Interviewer: What surface of the target does this nanobody cover?

Designer: The target is large ribosomal subunit protein bL21 from the Patescibacteria group. The binder covers a patch made mostly of strands, with CDR3 along an exposed strand edge and CDR2 against nearby hydrophobic side chains. Every structure and outcome here comes from a prediction, with nothing measured in the laboratory.

Interviewer: Here are the sequences, numbered sequentially rather than by an antibody scheme.

Target: MANTQAVIELSGHQHLVSKDDTFSVDQHLDLEVGKTFTTDQVLLVIEDDKATVGTPLVKGASVTLKVEELGKGKKIDISRFKAKSRYRRRKGHRQPQTKLTVTKISLK

Starting binder: EVQLQASGGGLVQAGGSLRLSCAASGSISNIISMAWYRQSPGKERELVAKSVYRRGFPADSVKGRFTISNDAAKNTVDLQMNSLKPEDTAVYYCNALVRNRYRSSGSVEDVWGQGTQVTVSS

The predicted pose of the binder on its target:
Amino acid sequence: MANTQAVIELSGHQHLVSKDDTFSVDQHLDLEVGKTFTTDQVLLVIEDDKATVGTPLVKGASVTLKVEELGKGKKIDISRFKAKSRYRRRKGHRQPQTKLTVTKISLK
Amino acid sequence: EVQLQASGGGLVQAGGSLRLSCAASGSISNIISMAWYRQSPGKERELVAKSVYRRGFPADSVKGRFTISNDAAKNTVDLQMNSLKPEDTAVYYCNALVRNRYRSSGSVEDVWGQGTQVTVSS
Repeated sequence: MANTQAVIELSGHQHLVSKDDTFSVDQHLDLEVGKTFTTDQVLLVIEDDKATVGTPLVKGASVTLKVEELGKGKKIDISRFKAKSRYRRRKGHRQPQTKLTVTKISLK
Repeated sequence: EVQLQASGGGLVQAGGSLRLSCAASGSISNIISMAWYRQSPGKERELVAKSVYRRGFPADSVKGRFTISNDAAKNTVDLQMNSLKPEDTAVYYCNALVRNRYRSSGSVEDVWGQGTQVTVSS
């Protein structure tokens, strides 16, 4: 059960992550695939049943993320034959998604 | 879904004590942590104490006076408030951080209970 986890906030959403986890965010990031970036928006760090609680952020904590994919969320074509759907994005109800991998969780 | 029910608020004299209780129901296996927040009129909601894996972490402003404890079998989190001061007067809210099993892996969200008023008279 030895494991370091963190709760981070990205794009208005919170994620519970561990090293090597992969997850997606509903946001287009202006980064190339393969690049990494580090966030200090860490709300909670959990280590082997210990925890460091942010108020609101955990000082000295950071999470490094690698961009795996840049893309758009998938959605189901609800009828296939709703012809006015020539291929047009409208409504904006599906945001671009970015797939990220956690490469490092650092506390200080 | 997780639902939270808070209780135990009221009026108390400065220097007195009060115990708040928060019970969780529903999909409780998705709960990662529970916490108490408070909000005074005109101020932002602030963390009072958080319980993660049955360990309590009071905020600095109440450290030594408030203790958070939990009963994993009942999925309740209690806030024991001692040496109460007028500045502790606020609406207290129970919170849970919960996995969102319908979103991408790792997604979590806050769930809030109803507020309970605590009033500390001088």

The starting binder is our first reference. What does S104Q+S107N do in its CDR3?

Designer: S104 hydrogen-bonds to the backbone of target S24, while S107 grazes target Q14 and H15. Predicted binding is greatly reduced, and the binder has no reliable placement. The larger amides may crowd the loop, though either could be responsible.

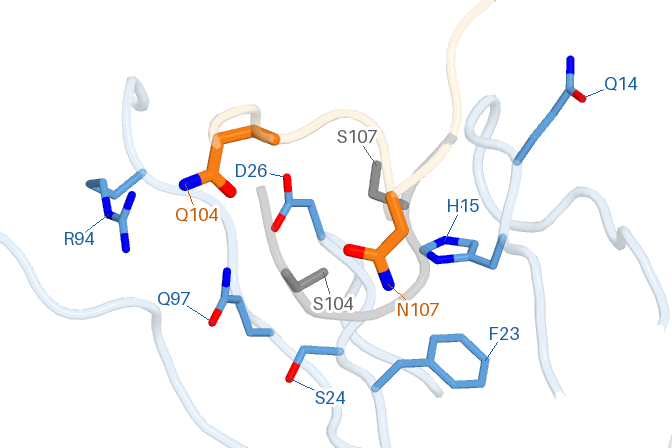
S104Q+S107N near target Q14, H15 and S24, with old side chains gray, new ones orange and target residues blue. Only one of the repeated predictions is pictured each time, with dashes for its possible hydrogen bonds; a bond that most other predictions lack is treated as absent in the text.

Interviewer: What about R103H+S107L?

Designer: R103 forms a salt bridge with target D26, and S107 has only its light contacts. The design ranks about the same, so the reference stays. H103 has no stable partner and S104 loses its hydrogen bond, but L107 rests against target H13 and S105 gains a backbone hydrogen bond to target H15. Gains may offset losses.

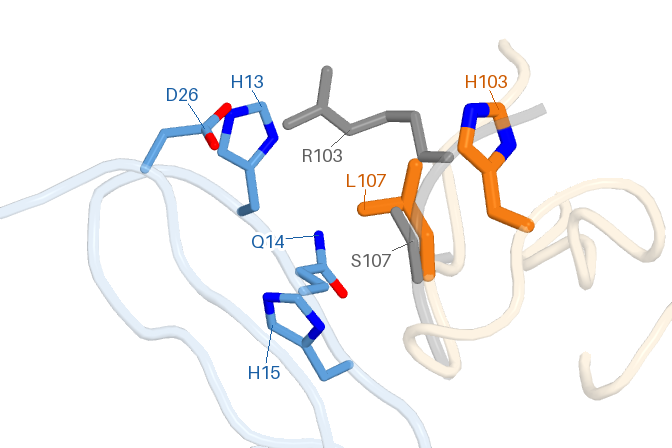
R103H+S107L with target H13, H15 and D26.

Interviewer: And G106N+S107A?

Designer: G106 pairs backbone to backbone with target L16, next to the loosely engaged S107. Predicted affinity increases, making this the reference. N106 keeps the pairing, adds hydrogen bonds to target D21 and the L16 backbone, and lies against target F23. A107 just brushes Q14, while R103 settles against target H13 and S104 loses its bond. The asparagine's amide plausibly secures the strand edge, though its effect isn't isolated.

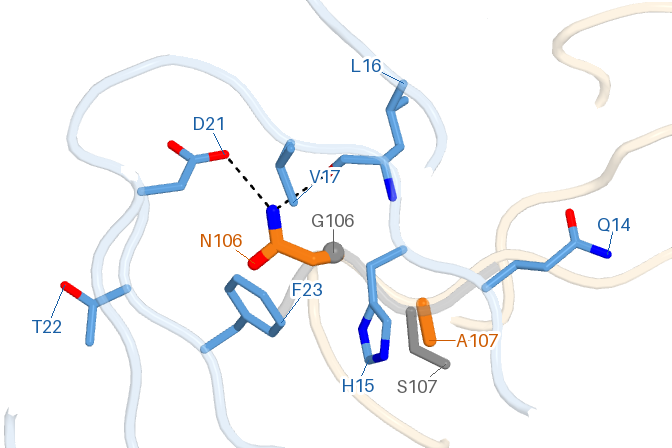
G106N+S107A with target L16, D21 and F23.

Interviewer: How does L97F+E109D fare?

Designer: In CDR3, L97 contacts target V7, and E109 has no lasting contact. Predicted binding is essentially unchanged, so neither is kept. F97 reaches target L43 as well as V7, and binder R99 and V108 close onto target L16. However, R103 lets go of target H13 and D26, perhaps cancelling the added packing.

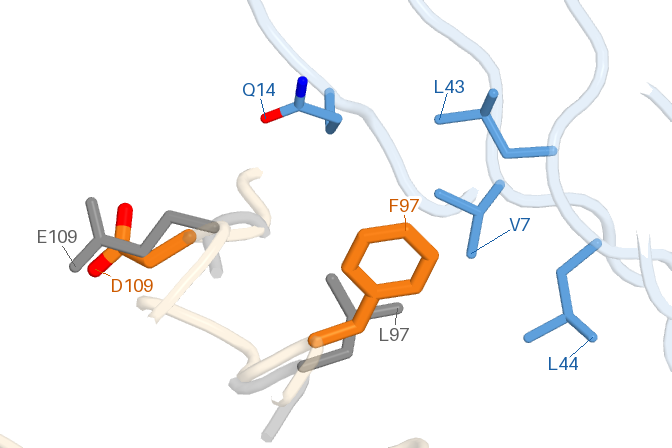
L97F+E109D with target V7, Q14 and L43.

Interviewer: What happens with R55Q+R103L?

Designer: R55, in CDR2, hydrogen-bonds to the backbone of target D49, and R103 engages target H13 and D26. The ranking holds about level, and the reference stands. Q55 preserves the hydrogen bond, while L103 makes no steady contact. Neither positive charge seems essential.

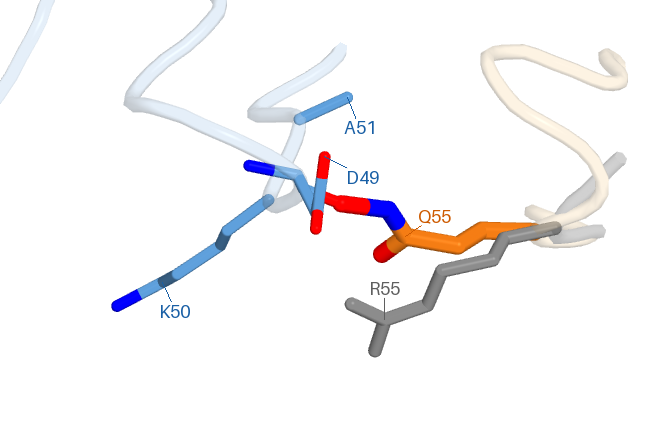
R55Q with target D49, K50 and A51.

Interviewer: And N106A+A107G?

Designer: N106 ties together target L16, D21 and F23, and A107 skims Q14. This design is far less likely to bind, by the model. The binder takes a different pose, with both new residues merely grazing target Q41. Losing the amide probably isn't the whole story, since the starting glycine also paired with L16. Glycine at 107 may loosen the loop too.

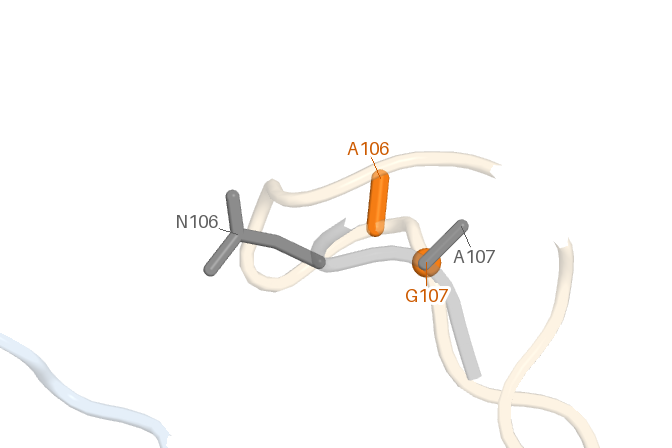
N106A+A107G, with no target residue near enough to draw.

Interviewer: What does F57M+R99K do?

Designer: F57, in CDR2, sits against target A51 and V53, while R99 lightly touches target L16. Predicted affinity stays about the same, and we keep the reference. M57 trades V53 for target D49 and K50, K99 still brushes L16, and R55 loses its hydrogen bond. Flexible methionine apparently finds comparable packing.

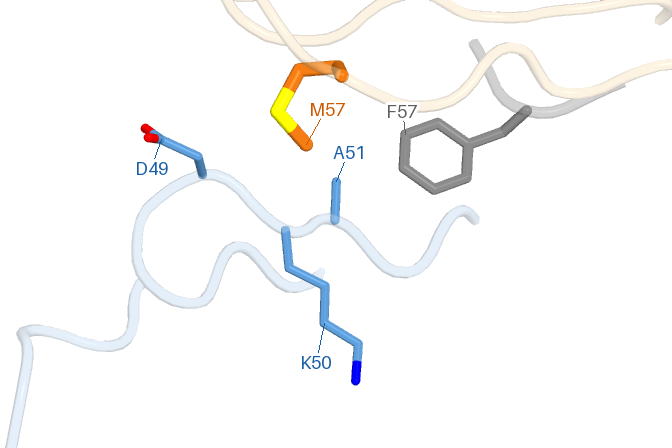
F57M with target D49, K50 and A51.

Interviewer: How about I32L+V108F?

Designer: I32, in CDR1, leans on target L16. V108 pairs with the backbone of target Q14 and fits against Q14 and H15. The design ranks far worse, with no dependable pose. Both substitutions remain hydrophobic, so shape is the likely problem. Phenylalanine may be too bulky, although leucine's different branching could also matter.

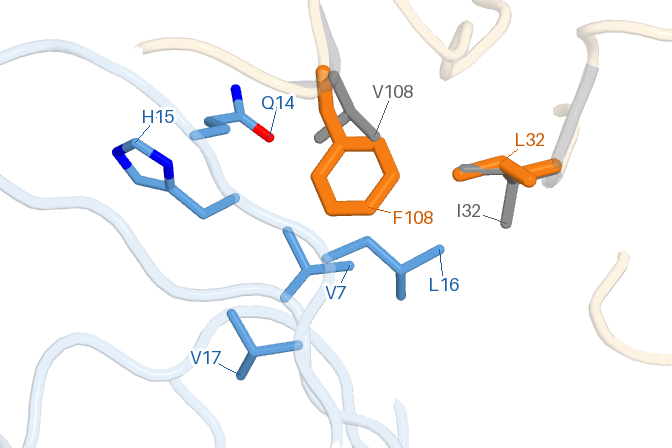
I32L+V108F with target Q14, H15 and L16.

Interviewer: And F57Y+L97F?

Designer: F57 covers target A51 and V53, and L97 meets target V7. The pair is predicted to strengthen binding and becomes the reference. Y57 keeps the packing and adds a hydrogen bond to the A51 backbone, while F97 again reaches L43. Binder L47, in the framework, meets target T55, V108 gains target L16, and R103 loses its contacts. Since L97F made little difference alongside E109D, the tyrosine's hydroxyl may be what helps, alone or with F97.

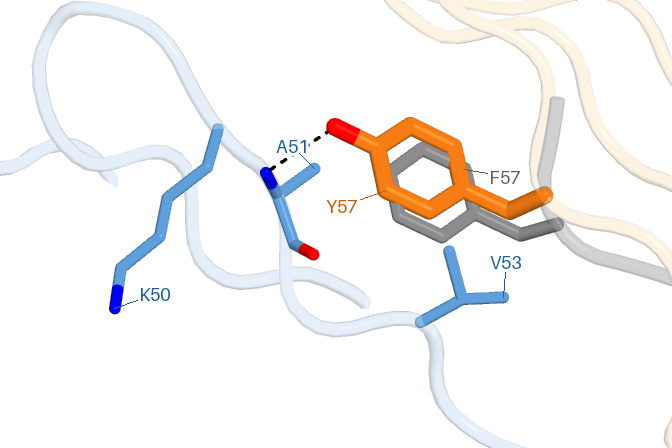
F57Y with target K50, A51 and V53.

Interviewer: What comes of N30E+Y102R+E109D?

Designer: N30 is in CDR1, the others are in CDR3, and none contacts the target consistently. Predicted binding is improved, so all three carry forward. The new residues have no steady contacts either, although R99 now packs against target L16 and D110 against target Q14. An indirect effect on loop shape is possible, but the contacts don't explain the gain.

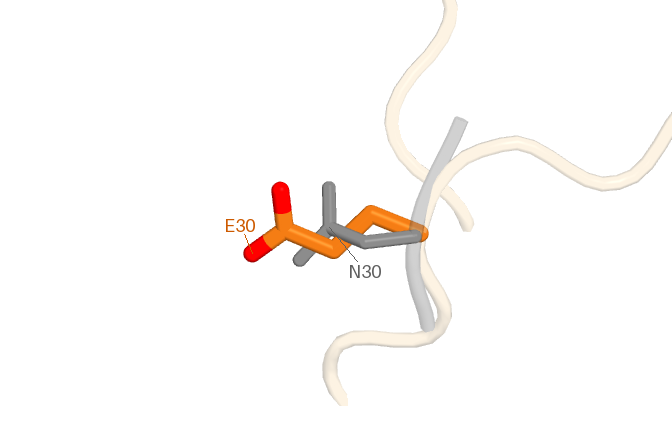
N30E, with no target residue within drawing range.

Interviewer: What about V108T+D110N?

Designer: V108 pairs with target Q14 and nestles against Q14, H15 and L16, while D110 rests on Q14. Predicted affinity decreases sharply, and no convincing pose emerges. Both substitutions roughly preserve size, which points toward chemistry: either a hydroxyl in a nonpolar contact or the lost negative charge.

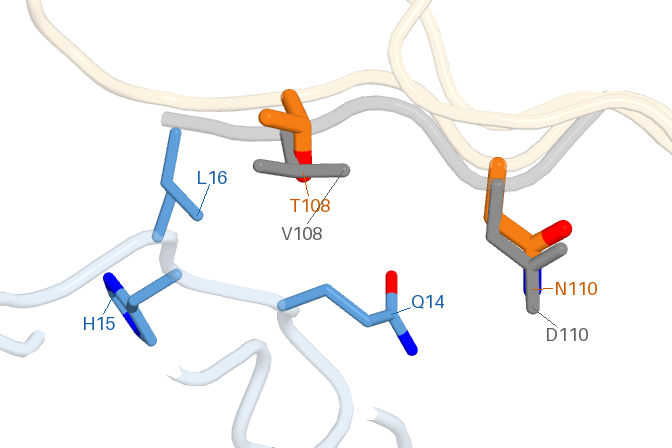
V108T+D110N with target Q14, H15 and L16.

Interviewer: And Y53T+R55K in CDR2?

Designer: Y53 lies against target I46, and R55 both touches target D49 and hydrogen-bonds to its backbone. By the model, binding is about as likely as before, so neither is adopted. T53 exchanges the I46 contact for a hydrogen bond to the D49 backbone, and K55 does what arginine did. The ring at 53 appears replaceable.

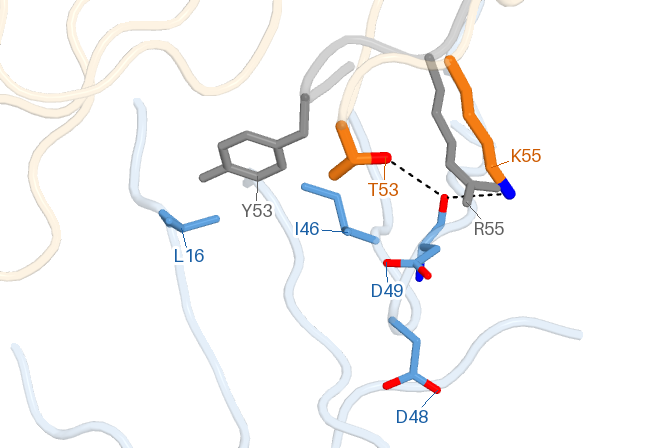
Y53T+R55K with target I46, D48 and D49.

Interviewer: How does I32D+Y53F compare?

Designer: I32 contacts target L16, and Y53 contacts target I46. Predicted binding is much reduced, and the model cannot place the binder with confidence. Position 53 tolerated threonine, so I suspect the aspartate, which would put a charge against a leucine. That remains an inference.

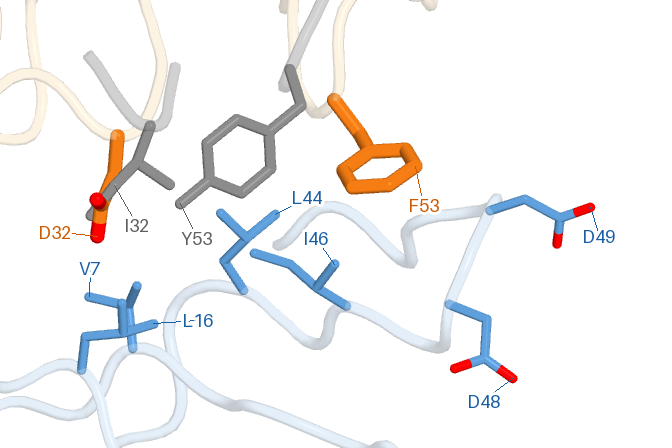
I32D+Y53F with target L16 and I46.

Interviewer: What does V52Y+D110A do?

Designer: V52, in CDR2, fits among target L44, I46 and A51, and D110 lies against target Q14. Together they are predicted to weaken binding substantially. Y52 retains I46 and A51 but loses L44, A110 hardly reaches Q14, and R55 drops its hydrogen bond. Tyrosine may be too large for the hollow, and removing the aspartate may also cost something.

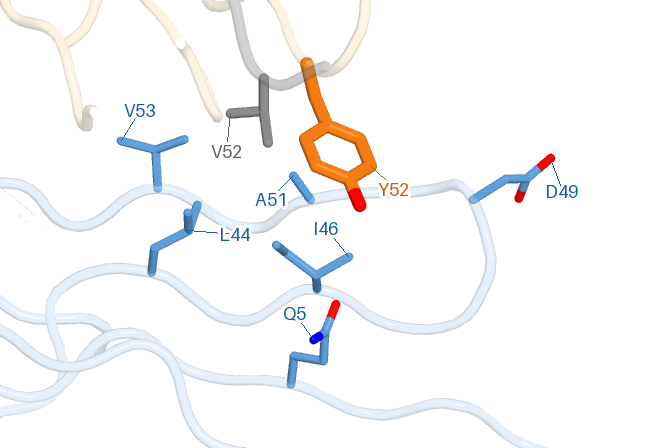
V52Y with target L44, I46 and A51.

Interviewer: And R99V+V108I?

Designer: R99 rests on target L16, and V108 holds the strand from target Q14 to L16. This ranks worse, so the reference stays. I108 keeps valine's contacts and adds target V7, but V99 no longer reaches the target. Position 99 may need a long side chain, or isoleucine may crowd the site.

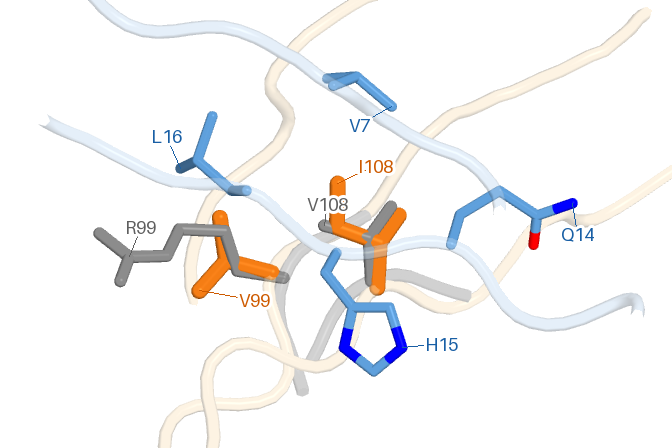
R99V+V108I with target V7, Q14, H15 and L16.

Interviewer: What happens with F97Y+R99V+V108Q?

Designer: F97 covers target V7 and L43, R99 meets L16, and V108 pairs with Q14. Predicted affinity decreases steeply, and the pose shifts. Y97 leaves V7, hydrogen-bonds to target Q41 and contacts L43, P56 and L57. V99 only grazes target E9, Q108 has no stable contact, and CDR2 loses contacts with target I46 and D49. Added polarity at 97 or 108 may dislodge the strand pairing.

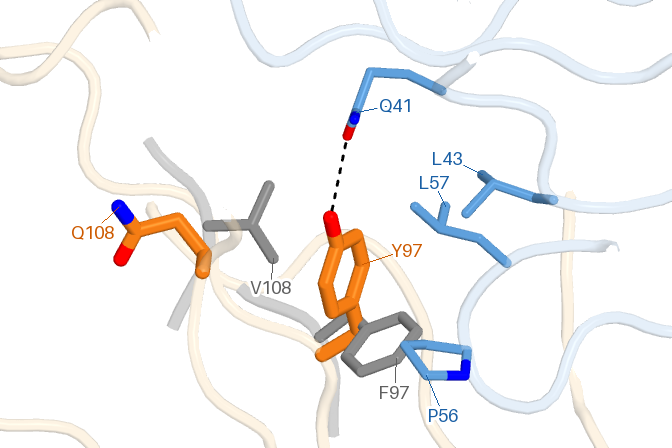
F97Y+V108Q with target Q41, L43, P56 and L57.

Interviewer: Which design is best overall?

Designer: The one carrying N30E+F57Y+L97F+Y102R+G106N+S107A+E109D. It ranks far better than the start, and its predicted interface is confident.

Final binder: EVQLQASGGGLVQAGGSLRLSCAASGSISEIISMAWYRQSPGKERELVAKSVYRRGYPADSVKGRFTISNDAAKNTVDLQMNSLKPEDTAVYYCNAFVRNRRRSSNAVDDVWGQGTQVTVSS

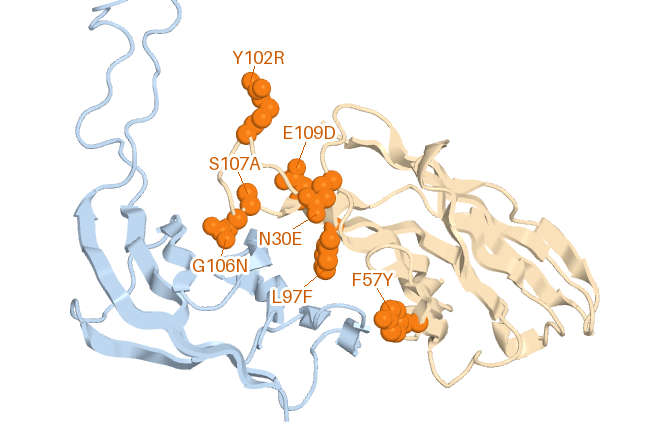
The final complex, with the target pale blue, the binder pale orange and side chains that differ from the start as orange spheres.

Interviewer: What does this target want from a binder?

Designer: The predictions favor a CDR3 whose backbone pairs with target Q14 and L16. That pairing is best supported by asparagine at binder position 106, reaching target D21 and F23, a compact valine at 108, and aspartate at 110. Isoleucine at 32 and a long side chain at 99 flank target L16.

On the hydrophobic patch, they favor valine at 52 among target L44, I46 and A51, phenylalanine at 97 over target V7 and L43, and tyrosine at 57, which both packs and hydrogen-bonds to the target backbone. Positions 53, 55 and 103 look more forgiving.

They disfavor bulk at 52, charge at 32, bulky or polar residues at 108, and losing the aspartate at 110. Each of those substitutions came with others, so these cautions are inferences about combinations.